A binder for this site on the HPt (histidine-containing phosphotransfer) domain-containing protein from Lachnospiraceae faces an awkward chemical mixture. Along its helices, glutamates sit close to lysine and arginine, so a charge that suits one neighbor may repel the next. Nearby, glycines and alanines leave the backbone with little cover.

The target sequence was: MSELLDKCKAYGADVTGAMERFMDDEELYEMCLEQFADDPGFAGLEKAVGEKQYKEAFEHAHALKGVAGNLGLTPLFEAVCELVEPLRAEDYSNIDAEYARIEEERERLNKLIGR

The starting binder was an antibody Fv: VH: DVQLQESGPSLVKPSQTLSLTCSVTGDSITSDFWSWIRKFPGNRLEYMGYVDHYGWAVYNPSLKSRISITRDTSKNQYYLDLNSVTTEDTATYYCANDDLDYWGQGTLVTVSA VL: DIVLTQSPATLSVTPGNSVSLSCRASQSIRRALHWYQQKSHESPRLLIKAASTLHSGIPSRFSGSGSGTDFTLSINSVETEDFGMYFCQQNLSQIKTFGGGTKLEIK

The two are predicted to dock like this:
């Protein structure tokens, strides 16, 4: 088991579920993690929230949810869900705080992959 | 508004594959996650899985060796295949979006010899 | 997996009275809980999003409260069209789960 997978487990990722989906290909998984850290949806979400374009923010957040789930990144997946749910309900009263949780988890992802 | 409609056979024999289609109108299938849910006799609901924005599927572990969820973006449809069915798979099958606020009307599928 | 336990299983009420339905999660799901109504021969209908947000078109006599593990659906002054099944559902994990349901019936 690679050092990266041990770090993912310590982070709280569902490594078992992710490896099943990735057919135990650790190299592919690591590559997908690095690509996800650079996913343009993060910048798109930041911009949409900052400009109060909440329908656009929903679209970016919802796409990030899918990738985070497929990679087994449970803490990030849950943070994204906590933003997606209010956005879908059109309840924008706490959006900045909910978005800030995603930035916290993005920073943890960056540390996970050595950035 | 989004509308979903299930279609497929209402009777399937044991050991066969149950195949259903969900037709989506009012939105592009690439704009949401799309789910399959079933309701057993006795009112128990089971979430079966979803297909995401990119066509990747995530399945309930209780079904993972038997289930496939796929889509065809040109037809704006997504599909359920459930292999090796038994009478315990008799249920009303629903398609729904990710938030489960838009549901199809449901289709009863009976598994019987 | 996250188990949702609903109580009571059946609730008999005279129209005009108010009721509360309980949903308990086996672990914290924060506010990621939804409430659904399902009448005979109909699809589930979303009532409450995110524990407390009333879905568009749902009468204001419905309300939701709670966070973490304990959630309540309240119906003030039950009307005859309110009888049927009520389900809670968690939306925090990839594989969503439902409660076993509460049947609301006329007393």
């Amino acid at each position: 088991m690679s050092e990266l997978l041990d770090k993912c487990k310590a982070y709280g990722a569902d490594v078992t579920g992710a490896m099943e989906r990735f057919m135990d290909d650790e190299e592919l998984y690591e590559m997908c993690l690095e690509q996800f850290a650079d996913d343009p949806g993060f910048a798109g979400l930041e911009k949409a929230v900052g400009e109060k374009q909440y329908k656009e923010a929903f679209e970016h957040a919802h796409a990030l949810k899918g990738v985070a789930g497929n990679l087994g990144l449970t803490p990030l997946f849950e943070a994204v869900c906590e933003l997606v749910e209010p956005l879908r309900a059109e309840d924008y009263s706490n959006i900045d705080a909910e978005y800030a949780r995603i930035e916290e988890e993005r920073e943890r992802l960056n540390k996970l992959i050595g950035r | 508004d989004v509308q979903l409609q299930e279609s497929g056979p209402s009777l399937v024999k044991p050991s066969q594959t149950l195949s259903l289609t969900c037709s989506v109108t009012g939105d592009s299938i690439t704009s949401d996650f799309w789910s399959w849910i079933r309701k057993f006799p006795g009112n128990r609901l089971e979430y079966m899985g979803y297909v995401d924005h990119y066509g990747w599927a995530v399945y309930n572990p209780s079904l993972k060796s038997r289930i496939s969820i796929t889509r065809d973006t040109s037809k704006n449809q997504y599909y359920l295949d459930l292999n090796s069915v038994t009478t315990e798979d008799t249920a009303t099958y629903y398609c729904a979006n990710d938030d489960l606020d838009y549901w199809g009307q449901g289709t009863l599928v009976t598994v019987s010899a | 997996d996250i188990v949702l336990t609903q109580s009571p299983a059946t609730l008999s009420v005279t129209p005009g009275n108010s009721v509360s339905l309980s949903c308990r999660a086996s672990q914290s799901i924060r506010r990621a809980l939804h409430w659904y109504q399902q009448k005979s021969h109909e699809s589930p209908r979303l009532l409450i999003k995110a524990a407390s947000t009333l879905h568009s078109g749902i009468p204001s006599r419905f309300s939701g409260s709670g966070s973490g593990t304990d959630f309540t659906l309240s119906i003030n002054s039950v009307e005859t069209e309110d009888f049927g099944m009520y389900f809670c559902q968690q939306n925090l994990s990839q594989i969503k789960t439902f409660g076993g349901g509460t049947k609301l019936e006329i007393k």

None of these binders was made or assayed, and all structures and binding outcomes were computed. Binder residues are labeled VH or VL, and unlabeled residues belong to the target. Numbering runs sequentially along each chain, without an antibody scheme. A script chose the mutations, always applying them to the running best, which began as the starting design.

The first variant changed VH Asp32 to Glu, VH Asp52 to Thr, VH Asp101 to Glu and VL Thr53 to Arg. VH Asp32 had grazed His62 and Arg88, VH Asp52 had grazed Gly66, VH Asp101 had no steady contact, and VL Thr53 had packed against Ala89. The variant underperformed the start by a wide margin in silico. It had no reliable pose, and no single mutation could be blamed.

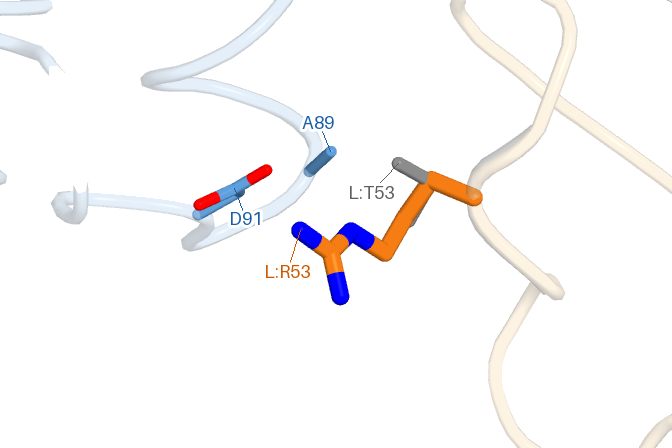
VL Thr53 to Arg, overlaid on the earlier pose near Ala89 and Asp91, with the old side chain gray, the new one orange and target residues blue. Throughout, dashed lines are the polar contacts of just the one model drawn; the description keeps to bonds found in a majority of the models.

The next variant combined VH His53 to Leu, VH Tyr54 to Lys, VL Arg30 to Lys and VL Asn91 to Ser. The original residues had, respectively, hydrogen-bonded to His62, rested on Val67, formed a salt bridge with Glu82 near Arg101, and hydrogen-bonded to Glu85. This combination outperformed the start in silico and became the running best. VH Leu53 gave up the hydrogen bond but packed on both His62 and Ala63, while VH Lys54 only brushed Val67. VL Lys30 kept the salt bridge and VL Ser91 the hydrogen bond. Nonpolar contact with Ala63 may have helped, though the gain belonged to all four together.

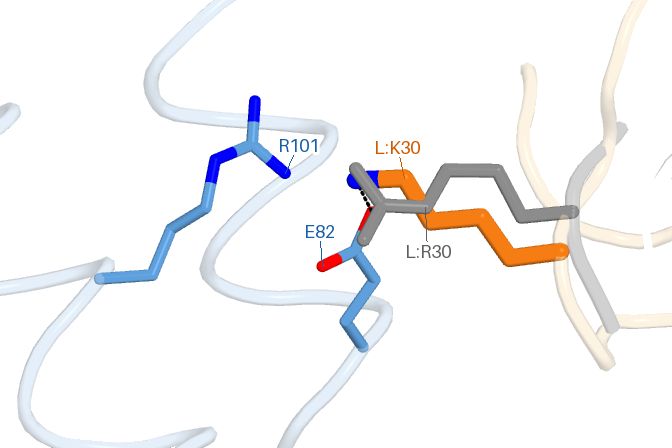
VL Arg30 to Lys, with target Glu82 and Arg101.

A single mutation followed, VH Phe33 to Ser, in CDR-H1, where the ring had lain across His62, Lys65 and Gly66. In silico it badly underperformed the running best, and no dependable pose emerged. Glycine leaves a helix surface open to a flat ring, and serine was probably too small and polar to cover it.

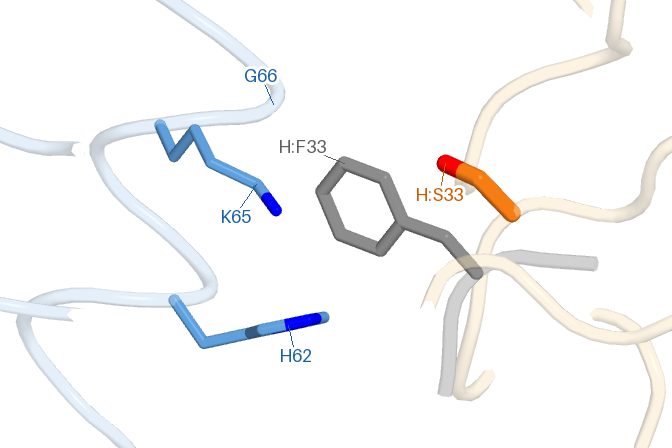
VH Phe33 to Ser, with target His62, Lys65 and Gly66.

VH Phe33 to Arg put a long, charged side chain in place of that same ring. This too underperformed heavily in silico, with no trustworthy pose. Length apparently could not substitute for the ring's shape, and a positive charge beside Lys65 may have added to the cost.

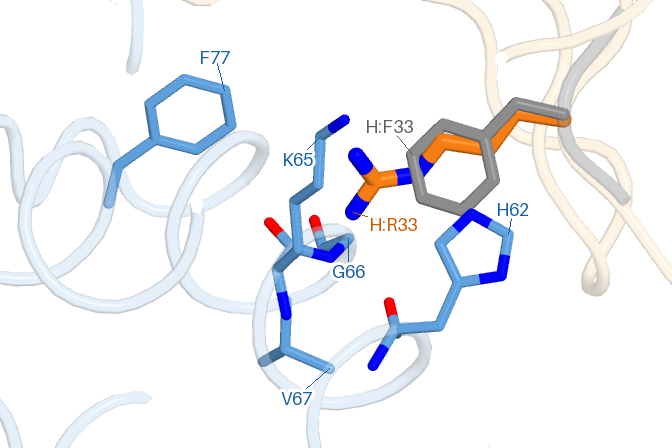
VH Phe33 to Arg, overlaid on the earlier pose near His62, Lys65, Gly66, Val67 and Phe77.

Another variant joined VH Phe33 to Leu with VH Leu53 to Tyr, VL Leu92 to Tyr and VL Gln94 to Lys. The VH pair had covered His62, Ala63, Lys65 and Gly66. VL Leu92 had packed on Glu78, and VL Gln94 had touched Phe77 and hydrogen-bonded to the Gly69 backbone. The set underperformed severely in silico. Its pose was uncertain, and with several contacts altered at once, the cause was too.

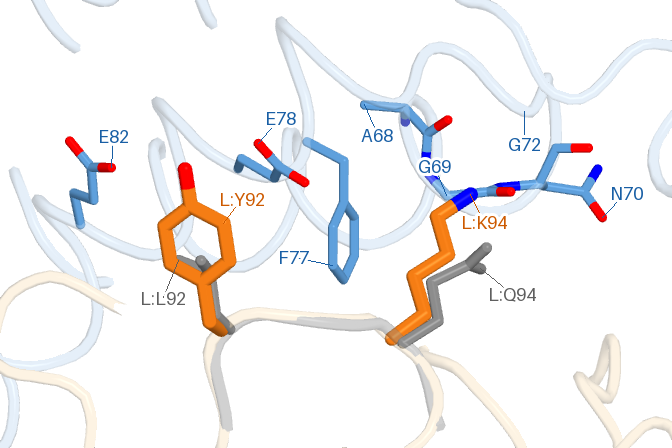
VL Gln94 to Lys and VL Leu92 to Tyr, overlaid on the earlier pose near Gly69, Phe77, Glu78 and Glu82.

In CDR-H3, VH Asp99 to Asn neutralized a residue that had packed on Arg88 and formed a salt bridge with it. The variant ran about level in silico and was not carried forward. Asparagine kept the packing and offered Arg88 a hydrogen bond, suggesting that the charge was dispensable here.

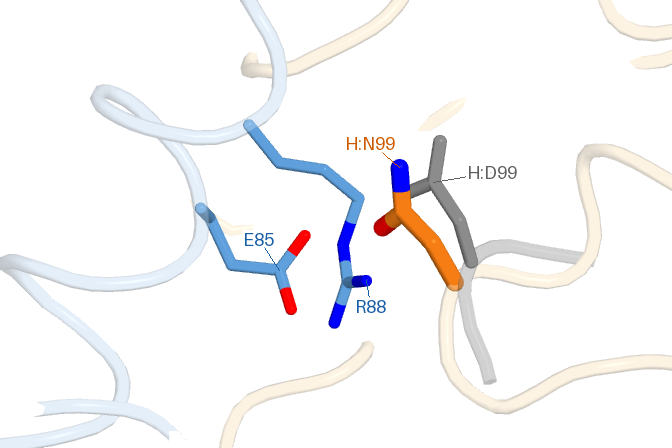
VH Asp99 to Asn, with target Glu85 and Arg88.

VH Phe33 to Tyr added just a hydroxyl to the ring lying on His62, Lys65 and Gly66. The result was a large underperformance in silico, without a convincing pose. Aromatic character alone was evidently insufficient, perhaps because the hydroxyl lacked room or a hydrogen-bond partner.

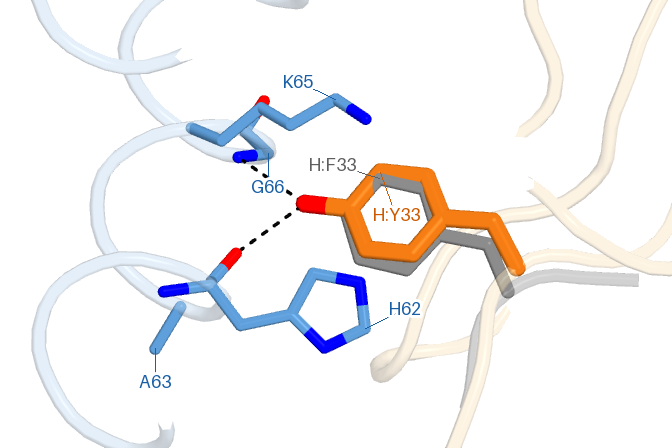
VH Phe33 to Tyr, with target His62, Ala63, Lys65 and Gly66.

Next came VH Ser31 to Lys, VH Phe33 to His, VL Thr53 to Leu and VL Gln94 to Leu. VH Ser31 had skimmed His62 and VL Thr53 had no steady contact in this design, while VH Phe33 and VL Gln94 had held their patches around Gly66 and Gly69. Together the mutations greatly underperformed in silico, leaving the pose unresolved. Losing the phenyl ring might have been enough, but leucine also could not supply glutamine's side-chain hydrogen bond.

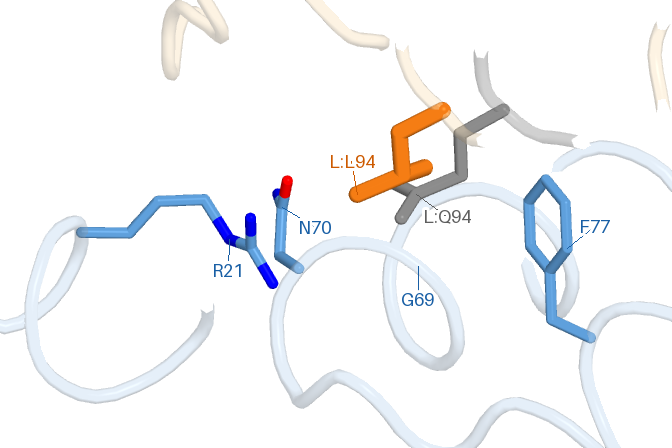
VL Gln94 to Leu, with target Arg21, Gly69, Asn70 and Phe77.

VH Asp52 to Gly removed a CDR-H2 side chain that had only just reached Gly66. The variant underperformed sharply in silico and had no reliable pose. So faint a contact did not explain the loss, although the aspartate may have supported the shape of its loop.

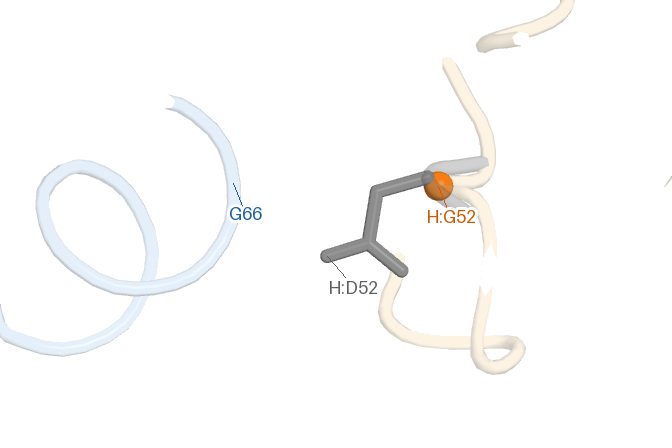
VH Asp52 to Gly, overlaid on the earlier pose near Gly66.

VH Asp98 to Gln replaced a CDR-H3 carboxylate that had hydrogen-bonded to His62 and formed salt bridges with both Lys65 and Arg88. In silico, this variant underperformed by a long way, and its placement was uncertain. A short acid seemed well matched to those two positive neighbors, whereas glutamine was both longer and neutral.

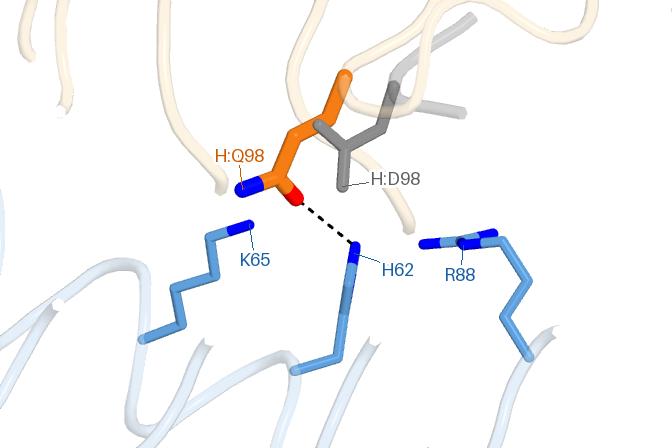
VH Asp98 to Gln, with target His62, Lys65 and Arg88.

In CDR-L3, VL Ser91 to Arg replaced a small hydrogen-bond donor to Glu85. It strongly outperformed the running best in silico and took its place. The arginine packed against Glu85 and formed a salt bridge with it, while VL Ala32 gained packing on Glu85 and VL Leu92 on Glu82. The charge pair and closer fit probably outweighed repulsion from nearby Arg88.

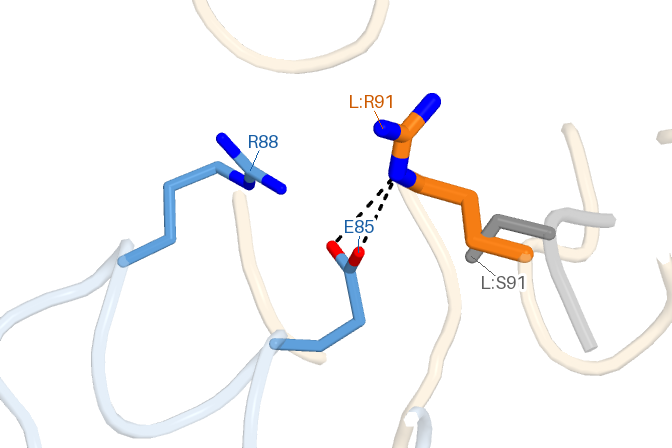
VL Ser91 to Arg, with target Glu85 and Arg88.

Onto that design went VH Asp52 to Ser, VH Asp99 to Glu, VL Ala32 to Ile and VL Leu92 to Phe. In order, the old residues had grazed Gly66 and Asn70, paired with Arg88, packed on Glu85, and packed on Glu78 and Glu82. The variant substantially underperformed in silico. VH Ser52 brushed only Asn70, VH Glu99 touched Arg88 without a salt bridge, and VL Phe92 lost Glu82. VL Ile32 still met Glu85, but VL Arg91 now lay near the like charge of Lys65. Added bulk may have disturbed the fit, though no mutation was isolated.

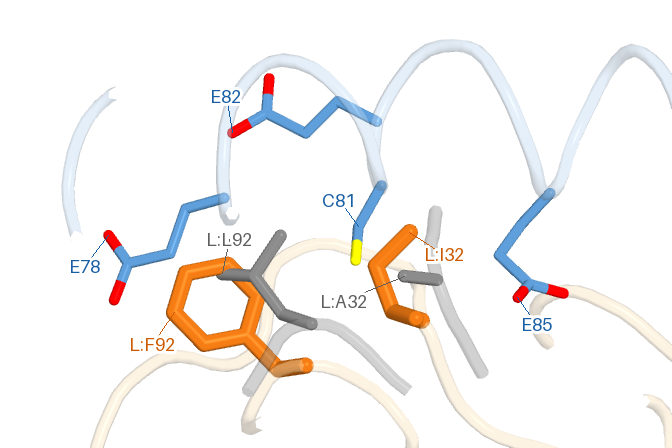
VL Leu92 to Phe and VL Ala32 to Ile, with target Glu78, Cys81, Glu82 and Glu85.

VH Phe33 to Ala trimmed the ring over His62, Lys65 and Gly66 down to a methyl group. It plainly underperformed in silico. Alanine made no steady contact, and VH Leu53 lost its packing on Ala63, suggesting that the ring also helped seat its neighbor. The drop was milder than with serine, but this design already carried VL Arg91, so the two were not directly comparable.

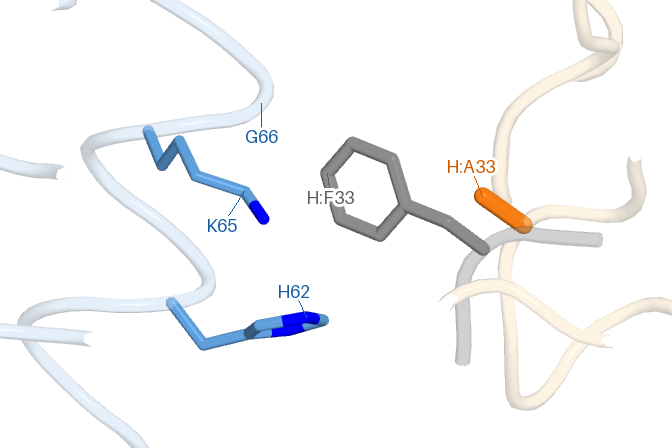
VH Phe33 to Ala, with target His62, Lys65 and Gly66.

VL Ser52 to Thr added a methyl group to a CDR-L2 residue in glancing contact with the target's Asp91. Performance in silico was essentially unchanged, and the running best stayed. Threonine touched Asp91 just as lightly, as might be expected at the rim of an interface.

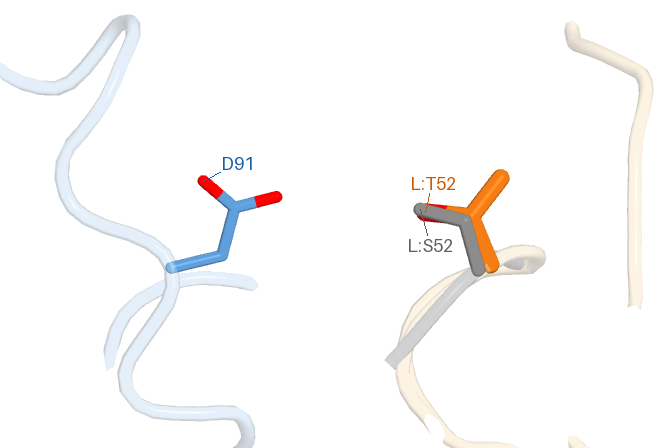
VL Ser52 to Thr, with target Asp91.

A further variant carried VH Val58 to Ala, VL Arg31 to Ile, VL Ala32 to Pro and VL Arg91 to Lys. VH Val58 had packed on Arg21, VL Arg31 had touched Pro86 and formed salt bridges with the target's Asp91 and Glu98, and the other two had met Glu85. A large underperformance followed in silico. VL Pro32 and VL Lys91 preserved their Glu85 contacts, including the salt bridge, but VH Ala58 lost Arg21 and VL Ile31 kept only Pro86. The missing charge pairs were one plausible cause, and proline's backbone constraint another.

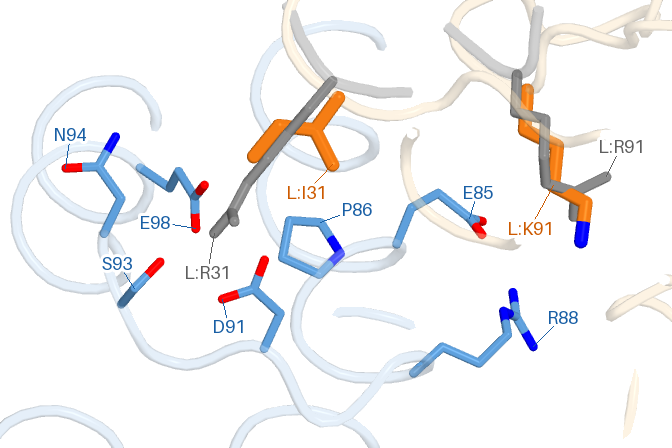
VL Arg91 to Lys and VL Arg31 to Ile, with target Glu85, Pro86, Arg88, Asp91 and Glu98.

VH Ser31 to Arg was then tried with VH Trp56 to Phe, VH Asp99 to Glu and VL Leu92 to Gln. VH Ser31 had no steady contact, VH Trp56 had rested on Asn70, VH Asp99 had paired with Arg88, and VL Leu92 had lain against Glu78 and Glu82. In silico the group underperformed drastically, with no dependable pose. A smaller ring and a more polar side chain could each have weakened the packing, but their effects were inseparable.

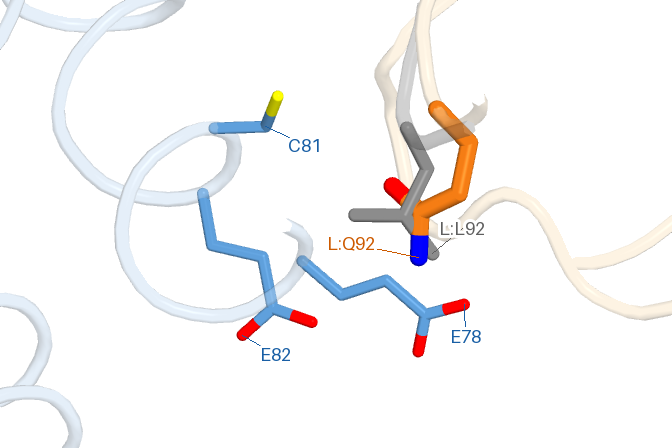
VL Leu92 to Gln, with target Glu78, Cys81 and Glu82.

VH Asp99 to Gly deleted the side chain that had packed on Arg88 and formed a salt bridge with it. This variant outperformed the running best in silico and was carried forward. Glycine hardly touched Arg88, so the contacts did not explain the gain. Since neutral asparagine had made no difference in an earlier design, extra room or backbone freedom may have mattered more than losing the charge.

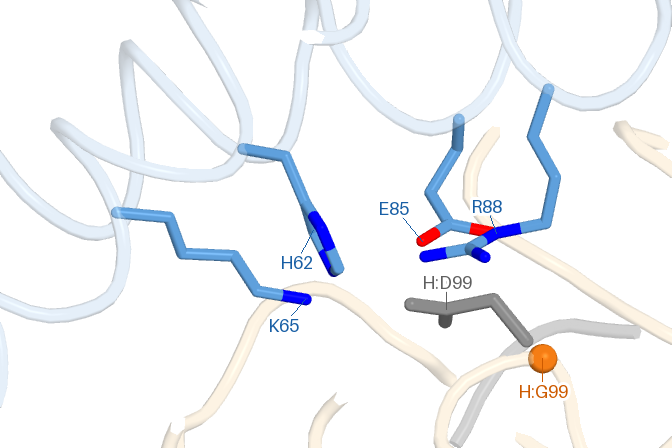
VH Asp99 to Gly, with target His62, Lys65, Glu85 and Arg88.

That design then received VH Asp52 to His, VH Val58 to Glu, VL Lys30 to Asn and VL Thr53 to Asp. The VH residues had lightly touched Gly66 and Arg21, respectively, VL Lys30 had paired with Glu82, and VL Thr53 had packed on Ala89. The variant underperformed by a large margin in silico. VH His52 packed on Gly66, and new salt bridges linked VH Glu58 to Arg21 and VH Lys64 to Glu20. However, VL Asn30 lost the Glu82 salt bridge, and VL Asp53 brought negative charge beside the target's Asp91. Those costs, or the loss of VH Asp52, may have outweighed the added contacts.

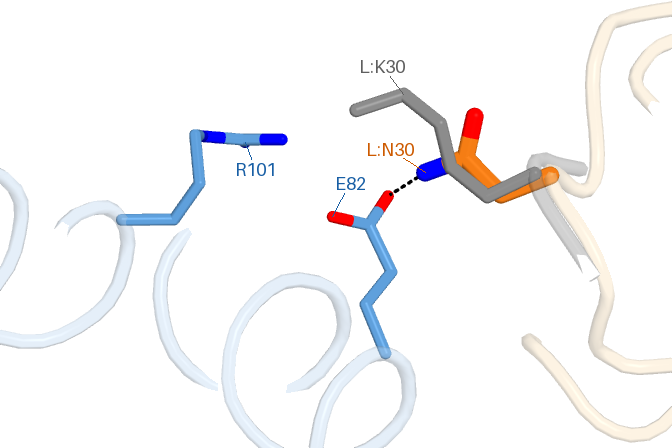
VL Lys30 to Asn, with target Glu82 and Arg101.

The best design overall carried VH His53 to Leu, VH Tyr54 to Lys, VH Asp99 to Gly, VL Arg30 to Lys and VL Asn91 to Arg, reached by way of serine. It far outperformed the start in silico, with a confidently predicted interface.

Its sequence was: VH: DVQLQESGPSLVKPSQTLSLTCSVTGDSITSDFWSWIRKFPGNRLEYMGYVDLKGWAVYNPSLKSRISITRDTSKNQYYLDLNSVTTEDTATYYCANDGLDYWGQGTLVTVSA VL: DIVLTQSPATLSVTPGNSVSLSCRASQSIKRALHWYQQKSHESPRLLIKAASTLHSGIPSRFSGSGSGTDFTLSINSVETEDFGMYFCQQRLSQIKTFGGGTKLEIK

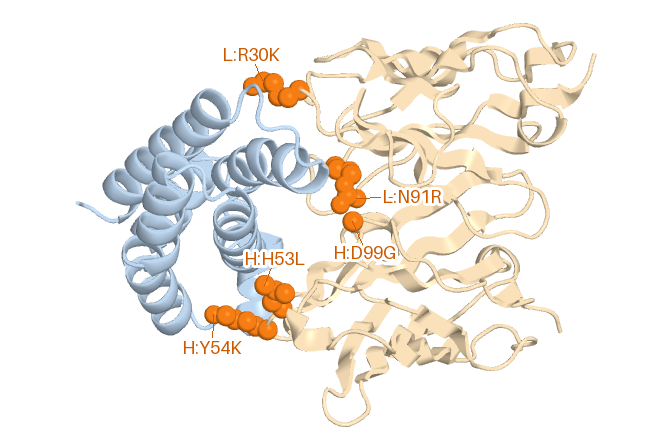
The final complex, with the target pale blue, the binder pale orange and side chains that differ from the start as orange spheres.

For this target, the predictions favored phenylalanine at VH 33 over His62, Lys65 and Gly66, aspartate at VH 98 facing Lys65 and Arg88, and arginine at VL 91 against Glu85. They also favored retaining VH Asp52, despite its faint contact, and placing glycine at VH 99. Each of these preferences rested on a single mutation tested alone.

Less direct evidence supported positive side chains at VL 30 and VL 31 facing Glu82 and the target's Asp91, leucines at VH 53 and VL 92, VH Trp56 on Asn70, and VL Gln94 at the Gly69 backbone. The predictions argued against replacing the VH Phe33 ring, even with tyrosine, or exchanging VH Asp98 for a neutral amide, and more tentatively against bringing an acid up to the target's Asp91. Where a charge sat appeared to matter more than how many salt bridges a design made.